Scientist: The target is a Clostridium lysozyme.

Target sequence: MKQIVDISNLNGNVDLQIFKSAGYKGIVAKVSEGETFVDRLWGQNYGNARALNLMVGLYHFARFKNKAKAIREANFFVSLIQNISPNFVVLDFQQDCSGDVTDVCLAFLDSIFL

Starting minibinder: MKPVIVLPSDIAGIDVEQDGDDFIFFFYDEDDELLAIITYEDGKVSTERIKEEEYDERFKKVQDQLSR

Colleague: All structures and binding outcomes here come from computation, not experiment.

Scientist: What does I5Y do to the binder?

Colleague: It ranks worse than the start. In the binder's first strand, Ile5 forms backbone hydrogen bonds with target Val89 and Leu91. Tyrosine adds contact with target Phe88 but loses the Val89 bond, suggesting that its bulk disturbs the strand pairing.

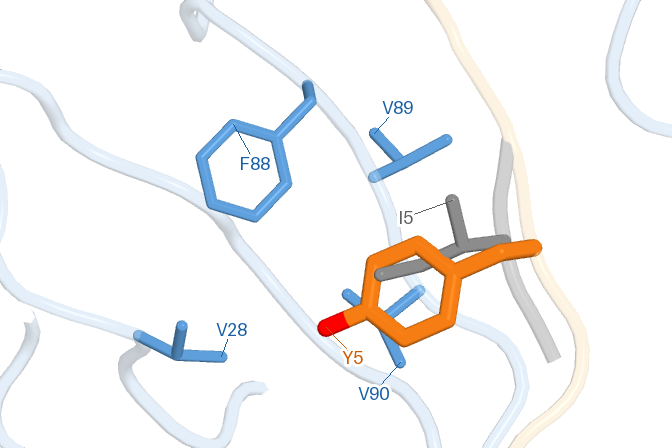
I5Y near target Val28, Phe88, Val89 and Val90, with the old side chain gray, the new one orange and target residues blue. The close-ups each come from a single predicted structure, whose polar contacts are dashed; the discussion ignores those that don't recur across predictions.

Scientist: And F23Y, in the third strand?

Colleague: Predicted affinity is about unchanged, so Phe23 stays. It rests against target Asn87, whereas tyrosine only grazes Asn87 and Met55. Binder Gln18 loses its hydrogen bond to target Asn87, perhaps offset by binder Ile14 settling against target Ile4.

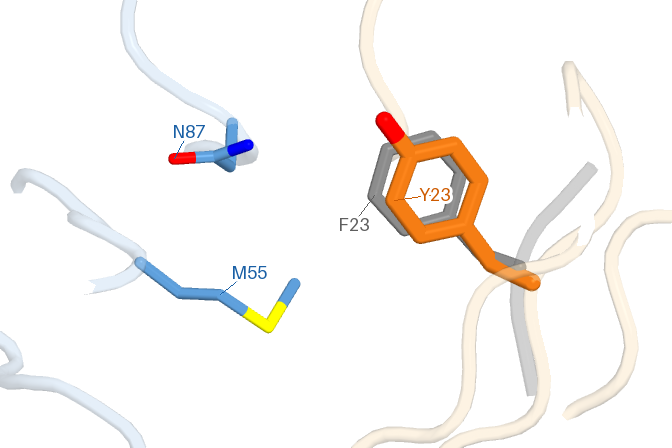
F23Y beside target Met55 and Asn87.

Scientist: What about R58W and V62W in the helix?

Colleague: The pair underperforms in silico. Binder Arg58 and Val62 lie against a target helix, the former at Val101 and the latter at Thr102 and Cys105. The tryptophans may crowd that surface, but their placement is uncertain.

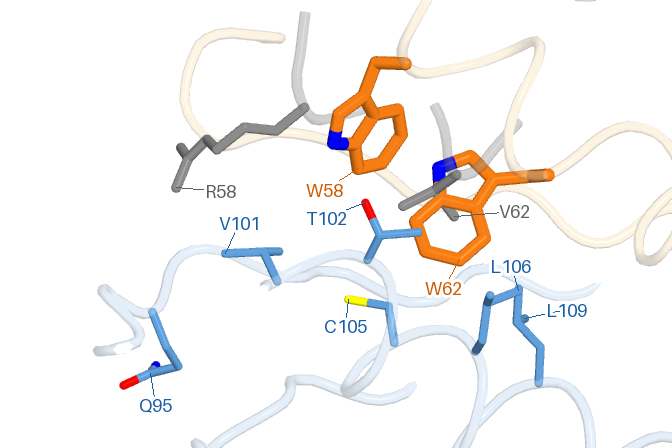
R58W and V62W near target Val101, Thr102, Cys105 and Leu106.

Scientist: How does P3S with E17K fare?

Colleague: Far worse in the ranking. The binder's loop residue Pro3 touches target Phe88 and bonds to the Val89 backbone, while Glu17 in its second strand forms a salt bridge with target Lys25. No reliable complex emerges. Lost proline rigidity or repulsion between lysines could be responsible.

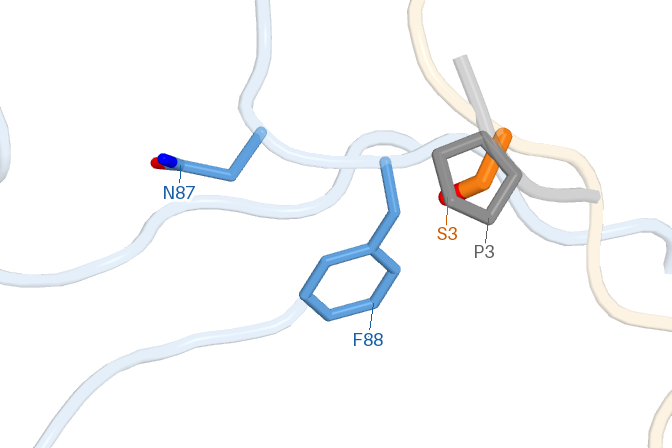
P3S beside target Asn87 and Phe88.

Scientist: And D15E with D32G?

Colleague: Predicted affinity decreases sharply. Binder Asp15, in the second strand, contacts target Gln3 and pairs with Lys25, while the binder's loop residue Asp32 hardly reaches target Lys2. Glutamate keeps the charge but adds length, and glycine loosens loops. Without a dependable structure, the cause stays open.

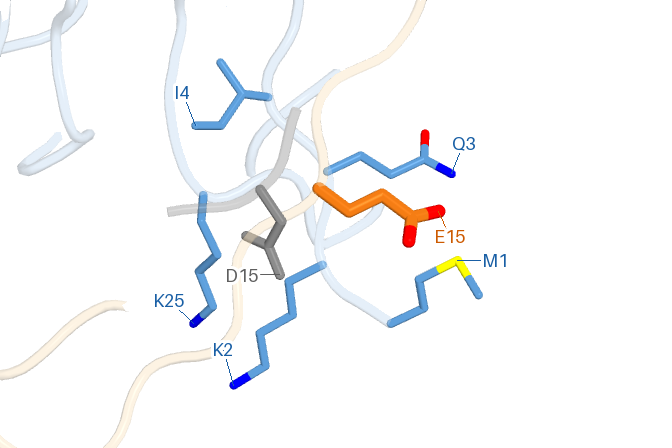
D15E near target Lys2, Gln3, Ile4 and Lys25.

Scientist: What happens with I14V alone?

Colleague: It is expected to hurt greatly. Binder Ile14, in the second strand, pairs its backbone with target Ile4, and the valine design cannot be placed with confidence. That backbone contact doesn't explain why trimming one carbon costs so much.

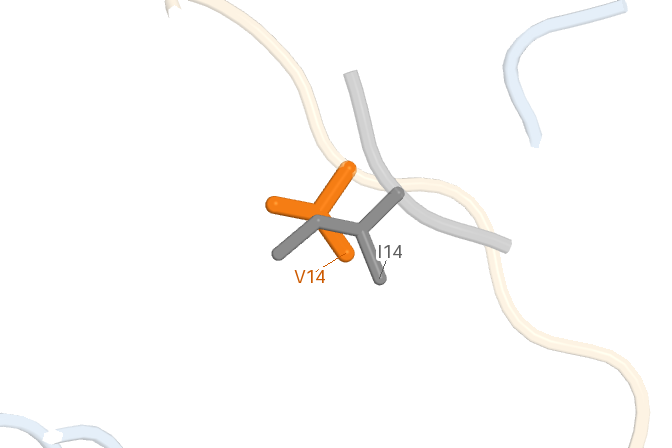
I14V, with no target residue close enough to be drawn.

Scientist: How about F23W and F25E?

Colleague: That design ranks far worse, with no trustworthy bound arrangement. These third-strand phenylalanines meet target Asn87 and Phe88, respectively. Putting a charge against the target's aromatic ring is plausibly costly, though the larger tryptophan may contribute.

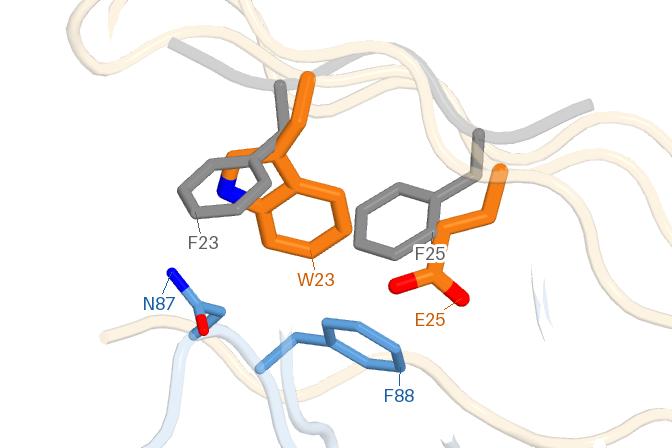
F23W and F25E beside target Asn87 and Phe88.

Scientist: And K2V with V16L?

Colleague: They are predicted to weaken binding greatly. Binder Lys2, in the opening loop, touches target Pro86, and binder Val16, in the second strand, nestles among target Ile4, Met55 and Phe88. Leucine might overfill that space, but the new contacts are unresolved and neither mutation appears alone.

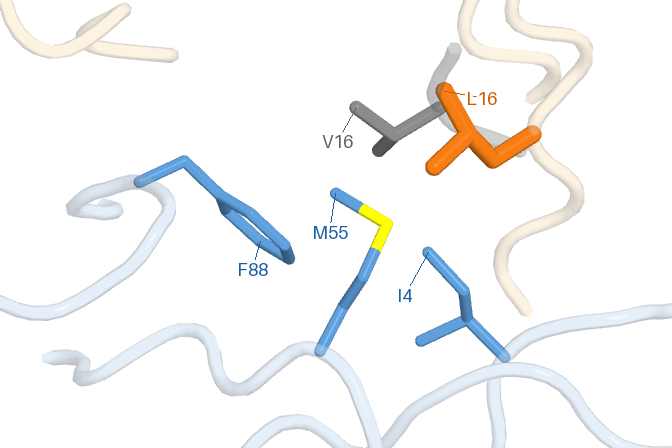
V16L among target Ile4, Met55 and Phe88.

Scientist: What do L7F and G13F do?

Colleague: They underperform badly in silico. Binder Leu7, in the first strand, lies against target Val90 and bonds to the Leu91 backbone. Binder Gly13, in the second, only brushes target Lys2. The added rings may obstruct strand pairing, although no clear structure shows this.

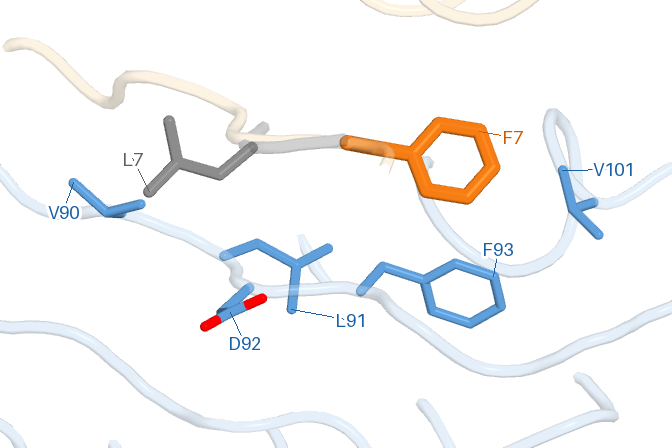
L7F near target Val90, Leu91, Asp92 and Phe93.

Scientist: What about V4T and F59K?

Colleague: Predicted affinity decreases steeply, and the binder's position becomes uncertain. Its first-strand Val4 sits among target Val89, Leu109 and Ile112, and its helical Phe59 meets target Phe93. Both mutations bring polar groups to hydrophobic contacts, a likely mismatch.

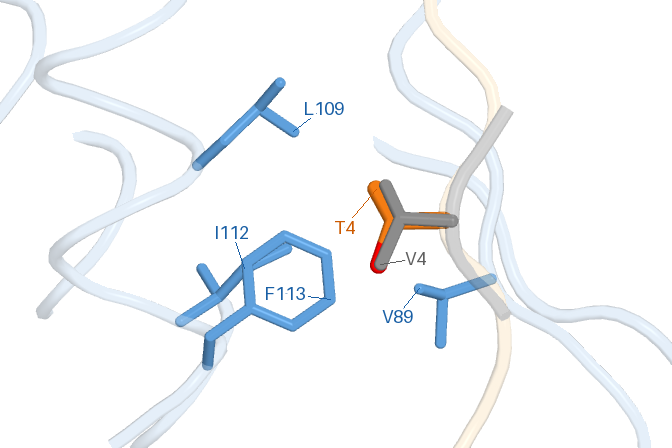
V4T among target Val89, Leu109, Ile112 and Phe113.

Scientist: And Y28K, in the third strand?

Colleague: It is expected to hurt, so the starting sequence remains the working design. Binder Tyr28 leans on target Met1 and hydrogen-bonds to its backbone, whereas lysine scarcely touches it. Nearby contacts also rearrange, and binder Asp15 and Val16 lose their polar links to target Lys25. The tyrosine may steady this edge of the interface.

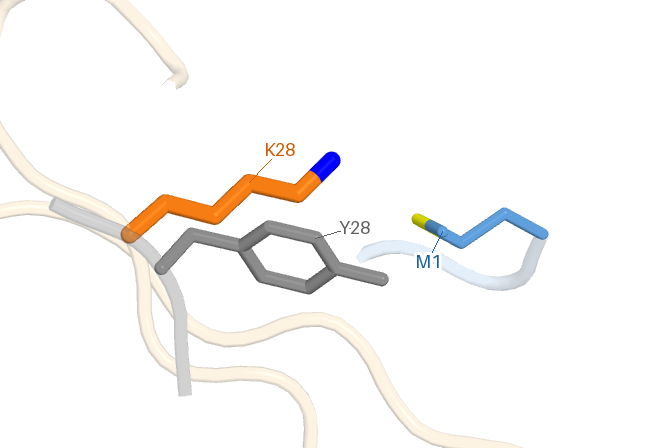
Y28K beside target Met1.

Scientist: What does L66A do in the helix?

Colleague: It outperforms the start in silico and becomes the working design. Binder Leu66 presses against target Leu109, while alanine only skims Leu109 and Phe113. Elsewhere, binder Asp32 gains a salt bridge with target Lys2, and contacts with target Asn87 drop away. A smaller side chain may let the binder settle differently, though the contacts don't establish why that helps.

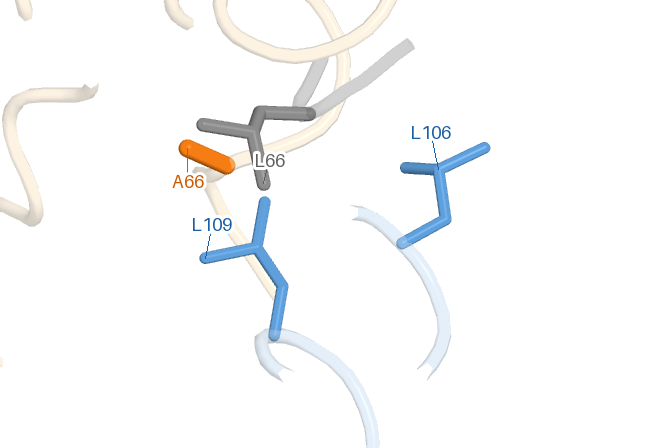
L66A near target Leu106 and Leu109.

Scientist: On that background, how do V4I and D32Y fare?

Colleague: They rank worse and are dropped. Binder Val4 now contacts target Val89, Leu109, Ile112 and Phe113, but isoleucine keeps only Leu109. Binder Tyr32 gives up the salt bridge to target Lys2 and just brushes Gln3. Either loss could matter.

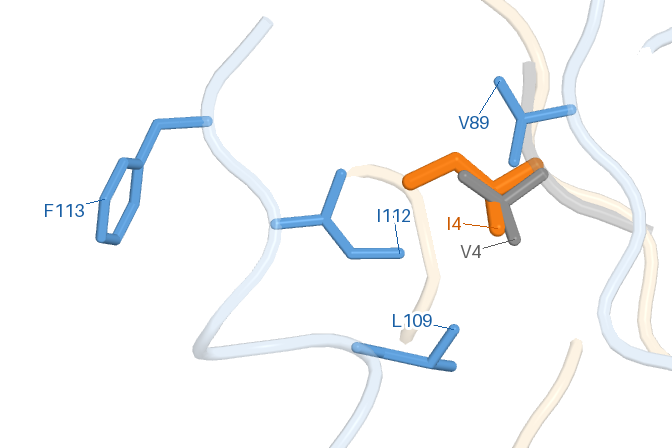
V4I among target Val89, Leu109, Ile112 and Phe113.

Scientist: And V16A with V62I?

Colleague: Predicted affinity increases, and both join L66A in the working design. Binder Ala16 keeps its backbone bond to target Lys25 and its contact with Met55, but leaves Ile4. Binder Ile62 retains target Thr102 and Cys105 while exchanging Leu109 for Val101. Binder Ile5 also gains packing against target Phe88 and Val90. The overall fit may be better, but neither mutation can take sole credit.

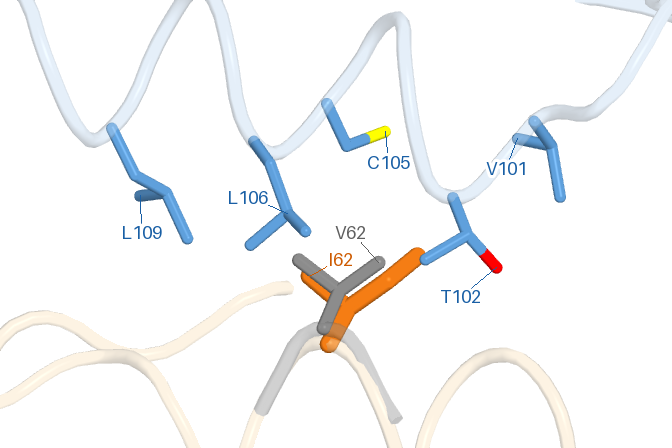
V62I near target Val101, Thr102, Cys105 and Leu109.

Scientist: What about K2E and D32L, both in loops?

Colleague: They are expected to hurt severely, and neither is kept. In the working design, Lys2 hydrogen-bonds to target Ser85 and lies against Ser85 and Pro86, while binder Asp32 has only a glancing contact with target Gln3. The mutant has no well-defined bound position, so the effects of reversing one charge and removing another remain unclear.

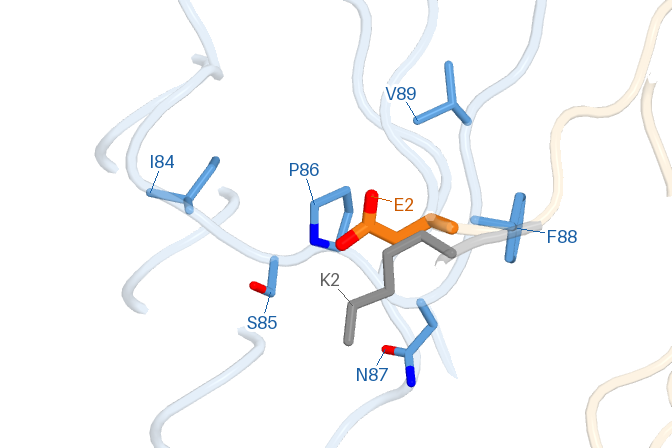
K2E near target Ser85, Pro86, Asn87 and Phe88.

Scientist: And F25Y with K61R?

Colleague: That ranks far below the working design. Binder Phe25 meets target Phe88, and Lys61 in the binder's helix meets target Thr102. The new geometry is unreliable. Since the F25E design also suffers, position 25 may dislike polar groups, but each case includes another mutation.

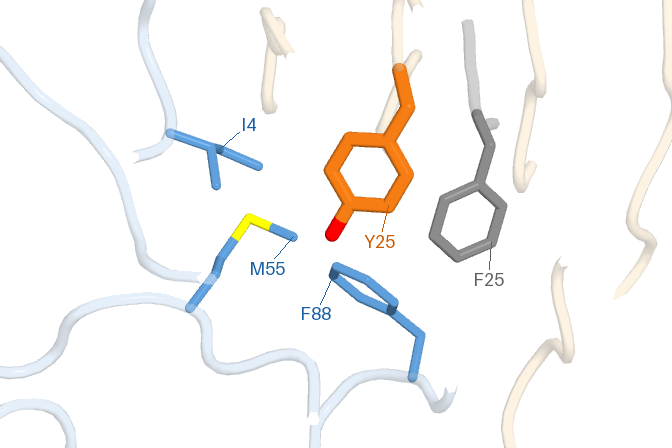
F25Y near target Ile4, Met55 and Phe88.

Scientist: How do K2P and S9K fare?

Colleague: They are predicted to strengthen binding, and both enter the working design. Binder Pro2 trades target Ser85 and Pro86 for Phe88, which binder Pro3 releases, and binder Met1 reaches target Phe113. In the loop after the first strand, binder Lys9 keeps serine's contact with target Gln94, adding a backbone hydrogen bond to Phe93 and a salt bridge with Asp96. Longer backbone pairing, complementary charge and proline's rigidity could all contribute.

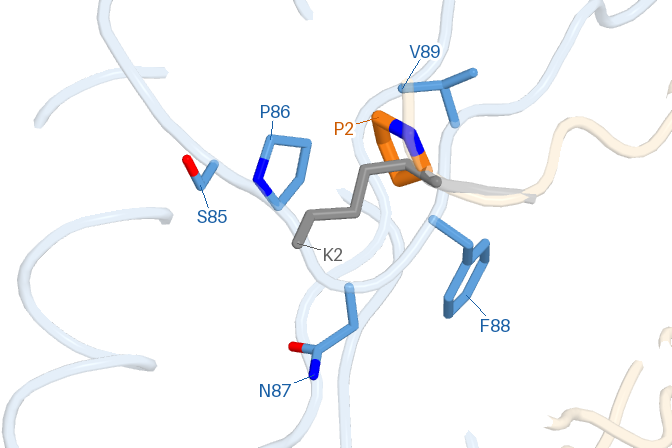
K2P near target Ser85, Pro86, Phe88 and Val89.

Scientist: And G13S with I14F?

Colleague: The ranking is essentially level, so neither is carried forward. Binder Ile14 now touches target Ile4, Val28 and Phe88. Phenylalanine keeps the latter two and adds a backbone hydrogen bond to target Lys2, which binder Ser13 grazes where glycine has no steady contact. Binder Ala16 loses its links to target Lys25 and Met55, so gains and losses may cancel.

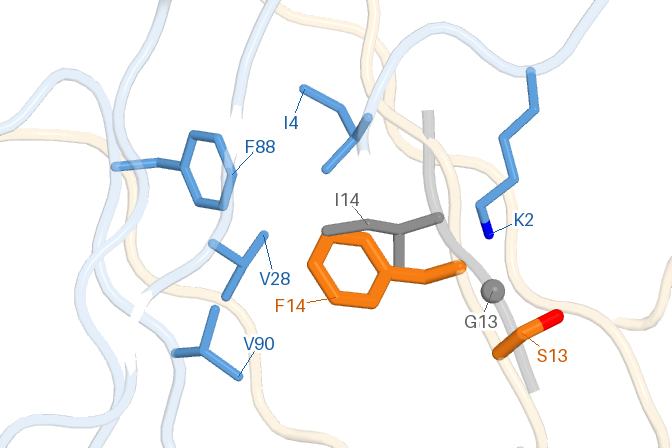
G13S and I14F near target Lys2, Ile4, Val28 and Phe88.

Scientist: Which design is best overall?

Colleague: The one carrying K2P, S9K, V16A, V62I and L66A. It ranks far better than the start, and its interface is predicted with confidence.

Final sequence: MPPVIVLPKDIAGIDAEQDGDDFIFFFYDEDDELLAIITYEDGKVSTERIKEEEYDERFKKIQDQASR

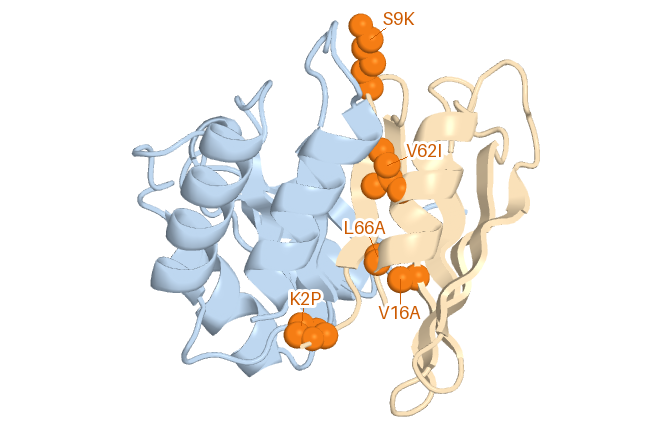
The final complex, with the target pale blue, the binder pale orange and side chains that differ from the start as orange spheres.

Scientist: So what does this target want from a binder?

Colleague: The predictions favor backbone pairing along target Val89, Leu91 and Phe93, supplied by binder Pro3, Ile5, Leu7 and Lys9. Aliphatic side chains suit the binder's first strand, particularly valine at 4 and isoleucine at 5. Flanking it, proline at 2 and lysine at 9 are favored together, with the lysine reaching target Asp96.

Around target Phe88, the preference is for a hydrophobic residue larger than valine at binder position 14, and phenylalanine at 25. Acidic binder residues at 15 and 17 complement target Lys25, binder Asp32 pairs with target Lys2, and tyrosine is preferred to lysine at 28. The binder's helix offers Phe59 to target Phe93 and Val101, and does best with a small alanine at 66 and with isoleucine at 62, the latter alongside alanine at 16 in the sheet.

The predictions discourage tyrosine at binder position 5 and valine at 14. More tentatively, because these mutations come in pairs, they argue against polar replacements at 4, 25 and 59, a positive charge at 17, and extra bulk such as Phe7, Leu16 or tryptophans at 58 and 62.